# Mutating a minibinder against an Asteroideae pectinesterase inhibitor domain-containing protein

The target is a pectinesterase inhibitor domain-containing protein from Asteroideae.

Target sequence: MKITKWEAAVLKDCVEDIKDTMDEITSSIKEISRIPKSADKSFAISNAQTWTSSAITDENSCLDGFSDGKVNPIIKQKITDIIVDLARVSSNALTEEFRSSGAD

Starting binder sequence: MKEKVKKLIEEVKKFKEEAKGKNPAPDILAGEILILLELIAFFKNDILPNNEGGDIEELIEESEELKEEIKEVKEEI

Backbone model:
Amino acid sequence: MKITKWEAAVLKDCVEDIKDTMDEITSSIKEISRIPKSADKSFAISNAQTWTSSAITDENSCLDGFSDGKVNPIIKQKITDIIVDLARVSSNALTEEFRSSGAD
Amino acid sequence: MKEKVKKLIEEVKKFKEEAKGKNPAPDILAGEILILLELIAFFKNDILPNNEGGDIEELIEESEELKEEIKEVKEEI
């Protein structure tokens, strides 16, 4: 699929947002993995929530890059579908992290 | 490349299995890794083969860095 220089720039910005998302999800997983041996489980859960919330922000930033109609609709739709799935999964994870802070 | 992606998918499935039954958030987040691999596959199979130039080479570099990040997640869990 051929892309314009404009499309390449939009996609590159989105890939950067997704890299940030990956780092933030990784950090959240690490905080949750520390809970069994952490002296302060509340702090680890709070950190995990912060990282997951940051990931959601970065996923939305990628979607915002496609608000302009200058990207090929096939590319836009494919990336949008993937990012919507990412956002849905991130939101589910955040919900479970909040439940952990109240339940155990 | 296809073999590396398949290997990453299998490793993420192992993370998901190991996290099962404790806190559901790591299992859910491991699923996010699988979706990110889908994005990488789209770039590698559908975009990169048909394009050349500086902006595309930057996209290639960013997608390869993303692959390395996924491998690091695997090693830390």

Every structure and binding outcome described here is a computational prediction, not a measurement.

## Ile56→Lys/Glu76→Arg

The first candidate carries Ile56→Lys/Glu76→Arg, and its predicted affinity is far lower than the starting design's. Neither binder residue, Ile56 in helix 3 or Glu76 in the final loop, has a consistent target contact beforehand, yet the mutant cannot be placed reliably. Lysine might disturb the binder's own fold, but the contacts don't explain the loss or separate the two mutations.

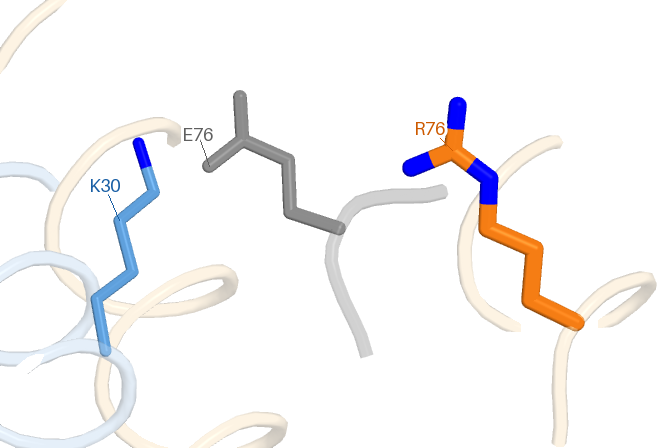
Glu76→Arg near target Lys30, overlaid on the earlier pose, with the old side chain gray, the new one orange and the target's residues blue. The close-ups each come from a single predicted structure, whose polar contacts are dashed; the text goes by what most predictions agree on, which may be fewer bonds.

## Ile28→Glu/Ser63→Asp

With Ile28→Glu/Ser63→Asp, predicted affinity falls sharply. Ile28, in binder helix 2, rests against the target's Val89, Asn92, Ala93 and Glu96, while Ser63 in helix 3 has no regular partner. The mutant's binding mode is uncertain. Putting a carboxylate against a partly nonpolar patch, beside another glutamate, is a plausible cause, though Asp63 may contribute.

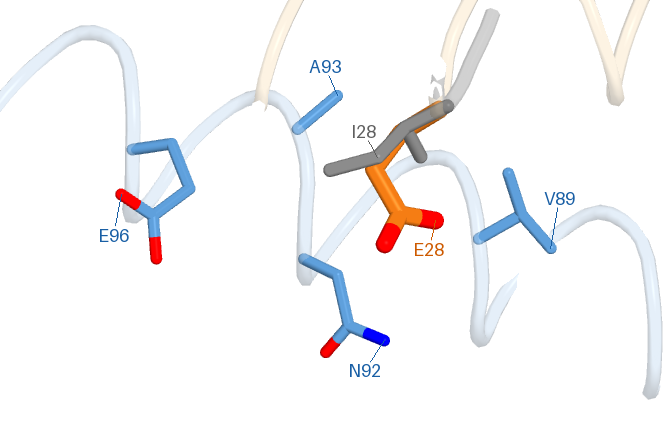
Ile28→Glu with target Val89, Asn92, Ala93 and Glu96.

## Glu58→Met

Glu58→Met leaves predicted affinity about the same. The helix 3 glutamate has no lasting hold on the target, and methionine only grazes target Lys19, apparently too little to matter. The starting design remains the best design so far.

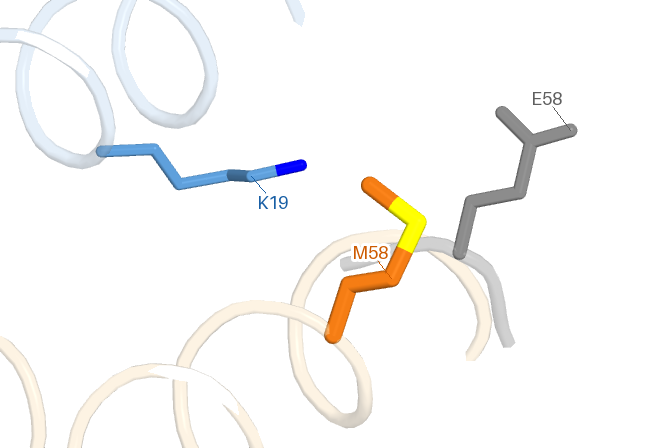
Glu58→Met beside target Lys19.

## Ile70→Arg

Predicted affinity hardly moves with Ile70→Arg. Neither side chain at this helix 3 position engages the target, although the binder settles differently. Its Glu32 and Ile40 reach target Val89 and Ile18, while helix 3 loses contacts with target Val15, Lys19 and Met22. These changes may roughly cancel, and the mutation is not kept.

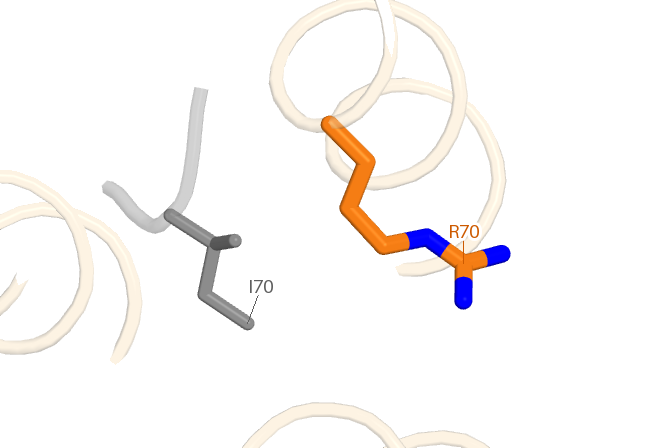
Ile70→Arg, with no target residue near enough to draw.

## Ile35→Phe

Ile35→Phe gives a lower predicted affinity. From binder helix 2, the isoleucine lies against target Asp85 and Leu86; with phenylalanine, no dependable complex emerges. Both side chains are hydrophobic, so the likely problem is shape: a broad, rigid ring may not fit the space.

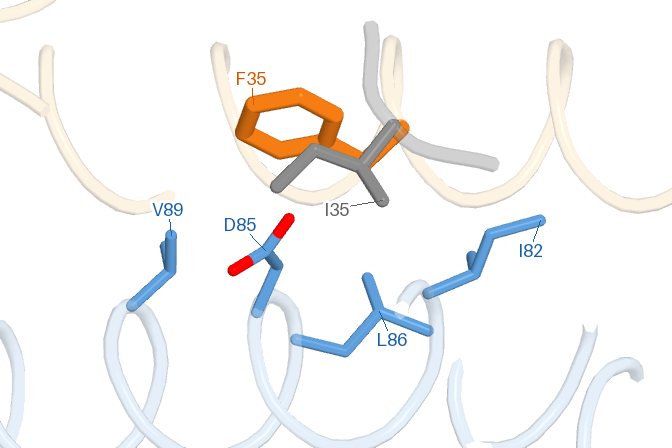
Ile35→Phe among target Ile82, Asp85, Leu86 and Val89.

## Asn51→Ala

For Asn51→Ala, predicted affinity is essentially unchanged. Asn51, in the binder loop after helix 2, hydrogen-bonds to the backbone of target Met1 and Ile3. Alanine gives that up, while binder Glu32 picks up target Val89. Bonds to an exposed chain end may be worth little, since water can replace them. Asparagine stays.

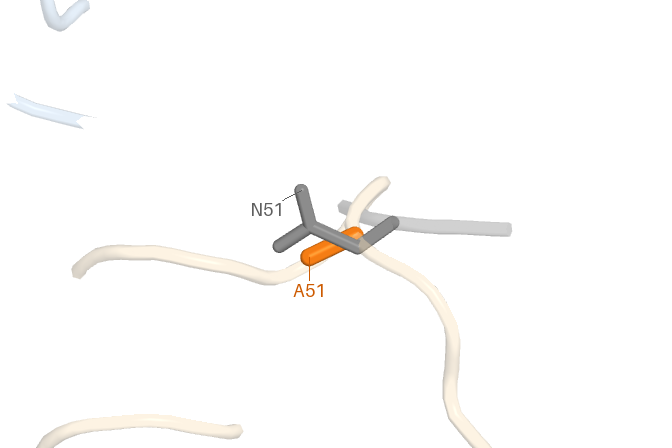
Asn51→Ala, with no target residue within drawing range.

## Asp46→Thr

Asp46→Thr also makes little difference to predicted affinity and is set aside. At the end of binder helix 2, Asp46 forms a backbone-to-backbone hydrogen bond with target Met1. Threonine merely brushes target Met1, Ile3, Leu11 and Ile75. Nearby, binder Leu39, Phe42 and Asn50 gain contacts and Ile47 loses target Ile3, suggesting an even exchange.

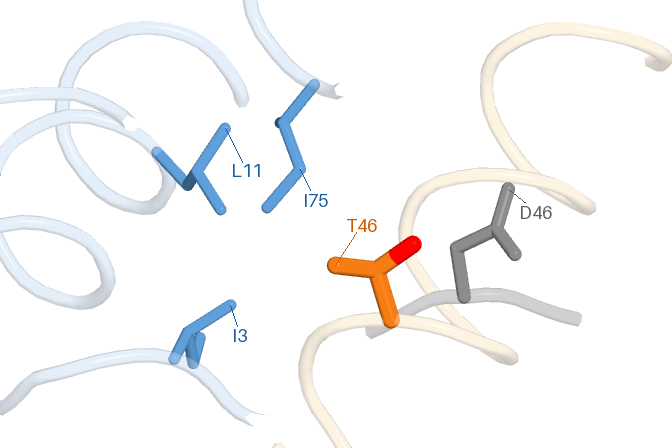
Asp46→Thr with target Ile3, Leu11 and Ile75.

## Leu29→Tyr

The Leu29→Tyr candidate has about the same predicted affinity as the best design so far. In helix 2, leucine contacts target Ile25, Ser28, Ile29 and Ala93. Tyrosine keeps the nonpolar partners and hydrogen-bonds to target Ser28 and Glu97. However, the binder repositions: its N-terminus gains contacts while its Pro26, Leu36 and Leu66 lose theirs with target Ile32, Ile18 and Met22, respectively. That may offset the new bonds, and leucine is retained.

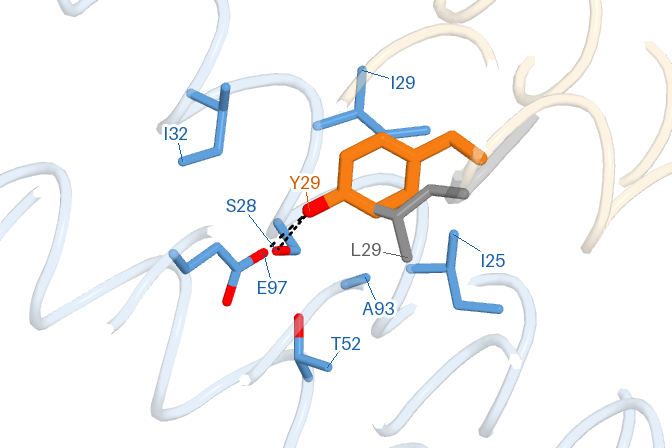
Leu29→Tyr with target residues including Ile25, Ser28, Ile29, Ala93 and Glu97.

## Asn23→Ala/Leu39→Lys

Predicted affinity is much lower for Asn23→Ala/Leu39→Lys. Asn23, in the binder loop before helix 2, touches target Ile32 and hydrogen-bonds to target Ser100. Leu39, within helix 2, sits against target Ile18 and Ile82. The mutant has no well-defined placement. Burying lysine between isoleucines is probably costly, but the loss of asparagine could matter too.

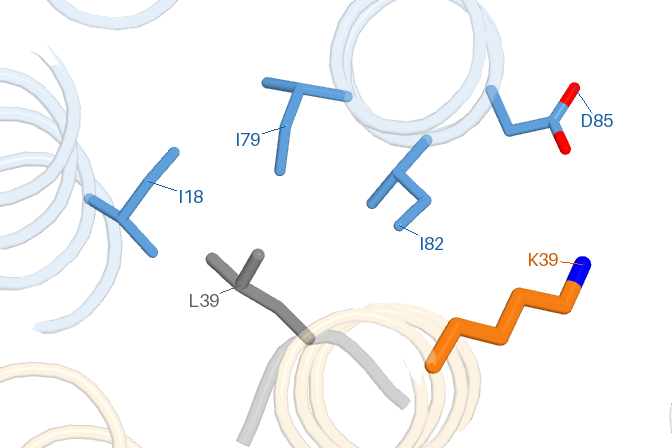
Leu39→Lys with target Ile18, Ile79, Ile82 and Asp85.

## Glu38→Ala

Glu38→Ala lowers predicted affinity steeply. This helix 2 glutamate only skims target Lys78, yet without it the modelled complex becomes unreliable. Attraction between the opposite charges may help orient the binder, but so light a contact does not account for the size of the drop.

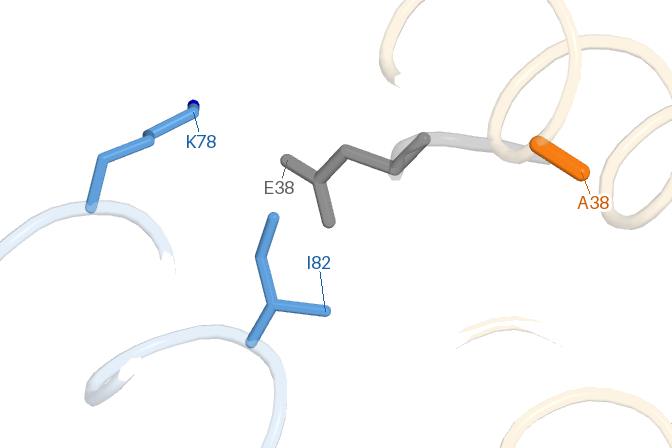
Glu38→Ala near target Lys78 and Ile82, overlaid on the earlier pose.

## Phe42→Gln

With Phe42→Gln, predicted affinity is far lower. The ring projects from binder helix 2 onto target Lys78 and Ile79, and the glutamine mutant finds no convincing binding mode. Isoleucine and the hydrocarbon stem of lysine offer a greasy surface, which a smaller, polar amide presumably covers poorly.

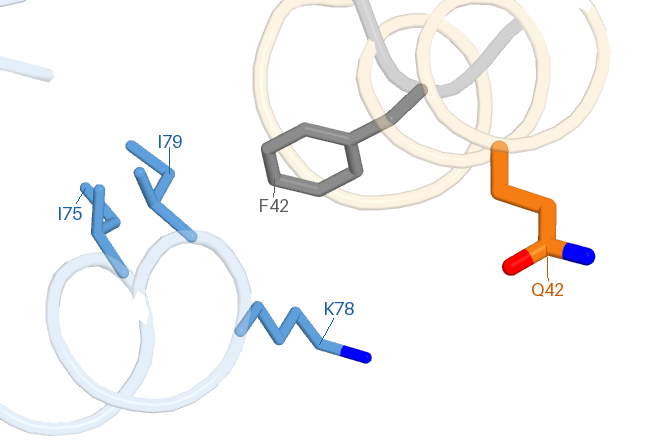
Phe42→Gln with target Ile75, Lys78 and Ile79.

## Ala25→Glu

Ala25→Glu brings a large fall in predicted affinity. Near the start of binder helix 2, alanine lightly touches target Ile32, Ala93, Glu96 and Glu97. With glutamate, the binder's position is unresolved. Repulsion from the neighboring target glutamates is a likely reason. The starting design is still the best design so far.

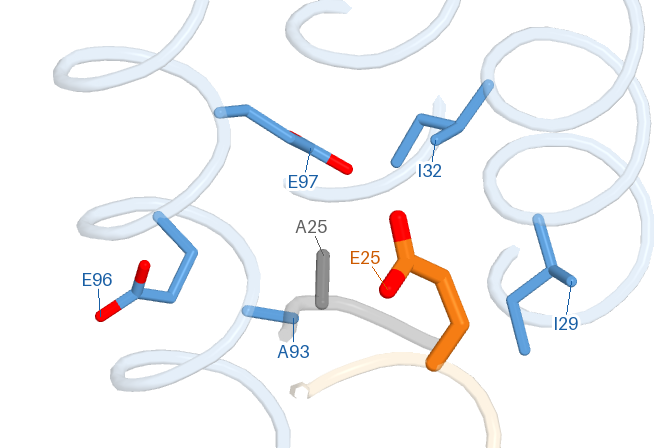
Ala25→Glu with target Ile29, Ile32, Ala93, Glu96 and Glu97.

## Ile47→Leu

Predicted affinity is higher with Ile47→Leu. Just past binder helix 2, isoleucine contacts target Ile3 and Ile75. Leucine keeps Ile75 and trades Ile3, in the target's N-terminal loop, for Leu11 in a helix. Branching farther from the backbone may let it nestle better between these helical residues. This candidate becomes the best design so far.

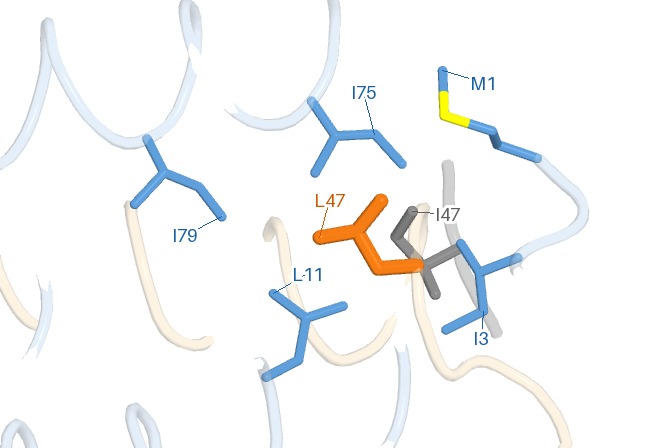
Ile47→Leu with target Met1, Ile3, Leu11, Ile75 and Ile79.

## Asn50→Tyr

Adding Asn50→Tyr raises predicted affinity again. In the Leu47 design, this loop asparagine has no persistent target partner. Tyrosine lies against target Lys2 and Ile3 and hydrogen-bonds to the Ile3 backbone, so its larger surface probably helps bridge a gap.

Elsewhere, binder Ile33, Ile35 and Glu38 gain target Ile29, Val89 and Ile82, respectively. Binder Asn23 loses its hydrogen bond to target Ser100, and binder Leu36 and Leu37 lose contacts. Tyr50 is carried forward with Leu47.

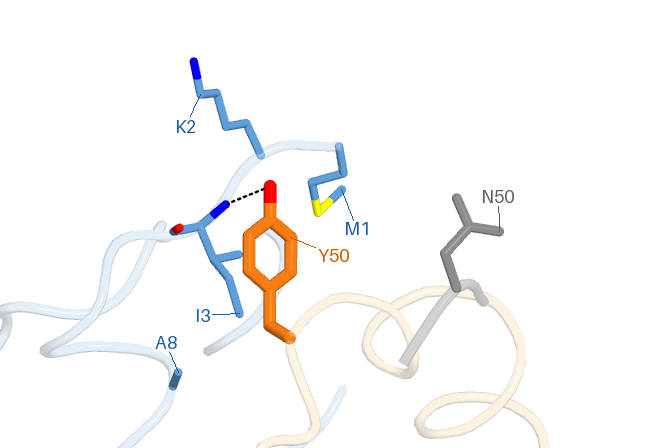
Asn50→Tyr with target Met1, Lys2, Ile3 and Ala8.

## Ala25→Leu/Glu62→Leu

The Ala25→Leu/Glu62→Leu candidate has a higher predicted affinity than the best design so far. In helix 2, Leu25 turns alanine's glancing touches into fuller contact with target Ala93, Glu96 and Glu97, and reaches target Ile32. Unlike the glutamate tried here earlier, it adds bulk without charge.

In helix 3, Glu62 by now sits near the similarly charged target Asp23. Leucine removes that pairing and leans on target Lys19 and Met22. Binder Asp55 and Glu32 also gain contacts, while Phe15, Pro26 and Ile28 lose some. Either mutation could drive the improvement, and both are kept.

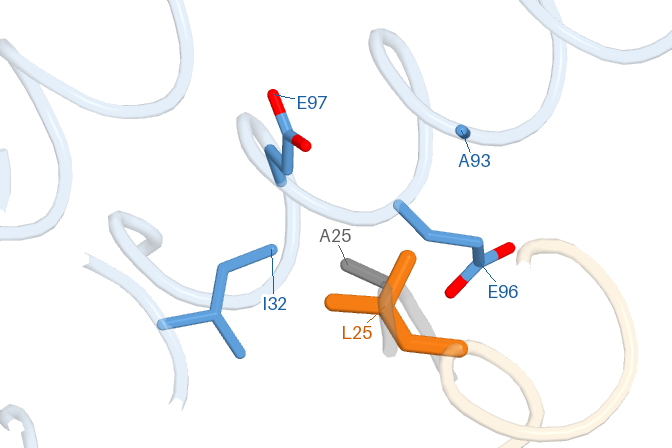
Ala25→Leu with target Ile32, Ala93, Glu96 and Glu97.

## Ile9→Lys

Ile9→Lys results in lower predicted affinity. This binder helix 1 position stays clear of the target with either side chain, so the contacts offer no explanation. Isoleucine may help hold the binder's own helices together.

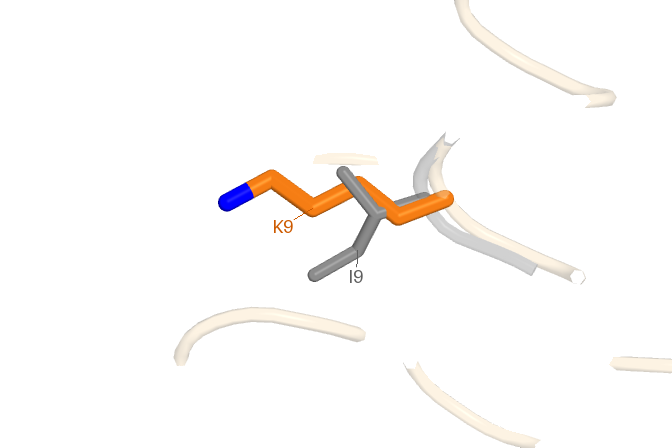
Ile9→Lys, with no target residue close enough to appear.

## Pro24→Asn/Leu59→Val

Predicted affinity drops a long way with Pro24→Asn/Leu59→Val. At the start of binder helix 2, asparagine keeps proline's contact with target Glu96. In helix 3, Leu59 covers target Val15 and Lys19, whereas the shorter valine scarcely reaches Val15.

The binder moves, gaining contacts through its Met1, Phe15 and Ile28. Its Asp55 loses target Val15 and a salt bridge to target Lys12, and its Glu58 stops resting on target Lys19. A loosened helix 3 could explain the result, though losing proline's rigidity may also count.

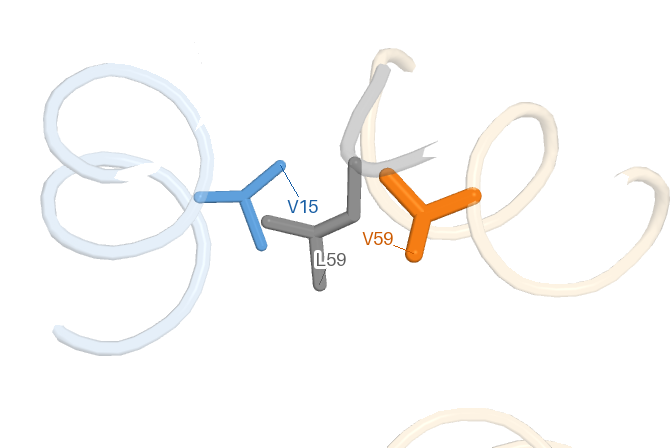
Leu59→Val beside target Val15.

## Ile28→Leu

Ile28→Leu leaves predicted affinity roughly level. Both helix 2 side chains meet target Asn92, Ala93 and Glu96. Binder Glu32 gains target Ile25, and binder Asp55 loses some contact with target Lys19. The site seems to accept either aliphatic shape, and isoleucine stays.

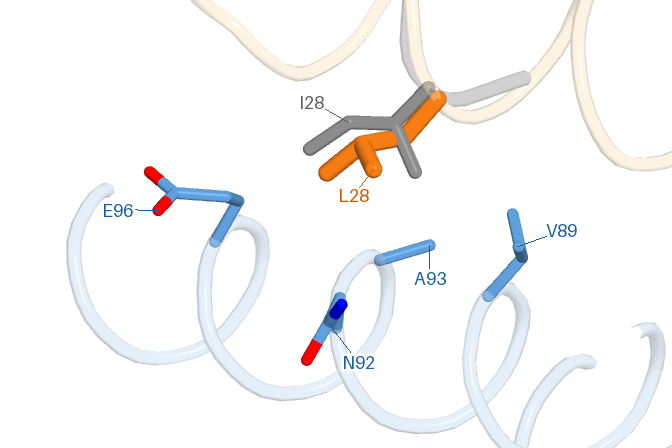
Ile28→Leu with target Val89, Asn92, Ala93 and Glu96.

## Glu32→Leu/Leu62→Glu

For Glu32→Leu/Leu62→Glu, predicted affinity is lower. Glu32, in binder helix 2, touches target Leu86, Val89 and Ser90 and hydrogen-bonds to Ser90, despite lying near the negative target Glu59. Leucine removes that charge and reaches target Ile25, but gives up Val89 and the hydrogen bond.

In helix 3, the restored Glu62 keeps target Met22, loses target Lys19 and again approaches target Asp23. Binder Phe43, Ile56 and Ile70 gain contacts, while Leu25 and Asp55 lose some. The lost hydrogen bond and the renewed repulsion are both plausible causes, and neither mutation is kept.

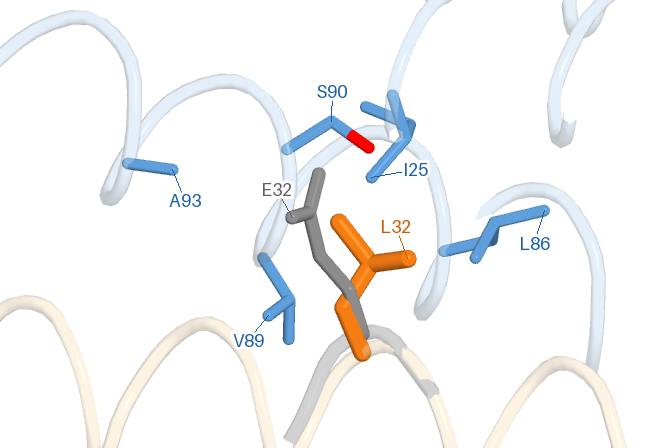
Glu32→Leu with target Ile25, Leu86, Val89, Ser90 and Ala93.

## The final design and the target's preferences

The best design overall carries Ala25→Leu/Ile47→Leu/Asn50→Tyr/Glu62→Leu. Its predicted affinity is far higher than the starting design's, and its interface is modelled with confidence.

Final binder sequence: MKEKVKKLIEEVKKFKEEAKGKNPLPDILAGEILILLELIAFFKNDLLPYNEGGDIEELIELSEELKEEIKEVKEEI

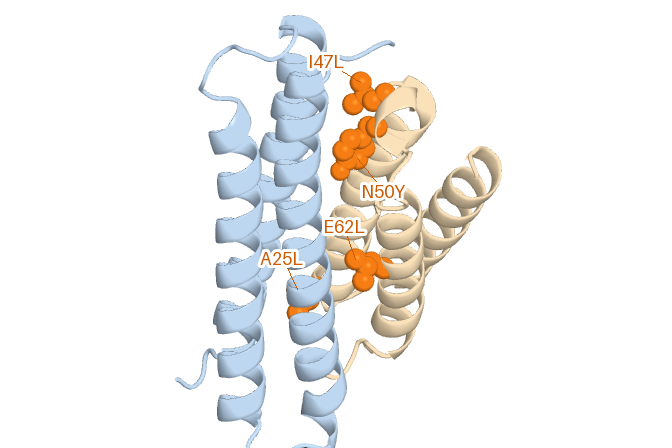
The whole final complex, with the target pale blue, the binder pale orange and the side chains that differ from the start as orange spheres.

The predictions favor a largely hydrophobic binder helix 2 laid along the target's helices. At one end, uncharged aliphatic side chains at binder positions 25 and 28 suit the patch around target Ala93 and Glu96. In the middle, binder Ile35, Leu36 and Leu39 cover target Ile18, Met22, Ile82 and Leu86. Farther along, the rings of binder Phe42 and Phe43 meet target Ile79 and its surroundings. The following loop does better with leucine at 47, against target Leu11 and Ile75, and tyrosine at 50, which finally sits by target Ile3, Leu11 and Lys12.

Helix 3 supplies a second contact strip. The favored design has leucines at 59, 62 and 66 over target Val15, Lys19 and Met22, with binder Asp55, Glu58 and Glu65 forming salt bridges to target lysines. Binder Glu38 is worth preserving, as is probably Glu32 with its hydrogen bond to target Ser90.

The predictions argue against a negative charge at binder position 25, a bulky ring at 35, a polar replacement for Phe42, and lysine at 9, even though it lies away from the target. On evidence from paired mutations only, they also discourage charge at 28 or 39, an acid at 62 beside target Asp23, and a shorter side chain at 59.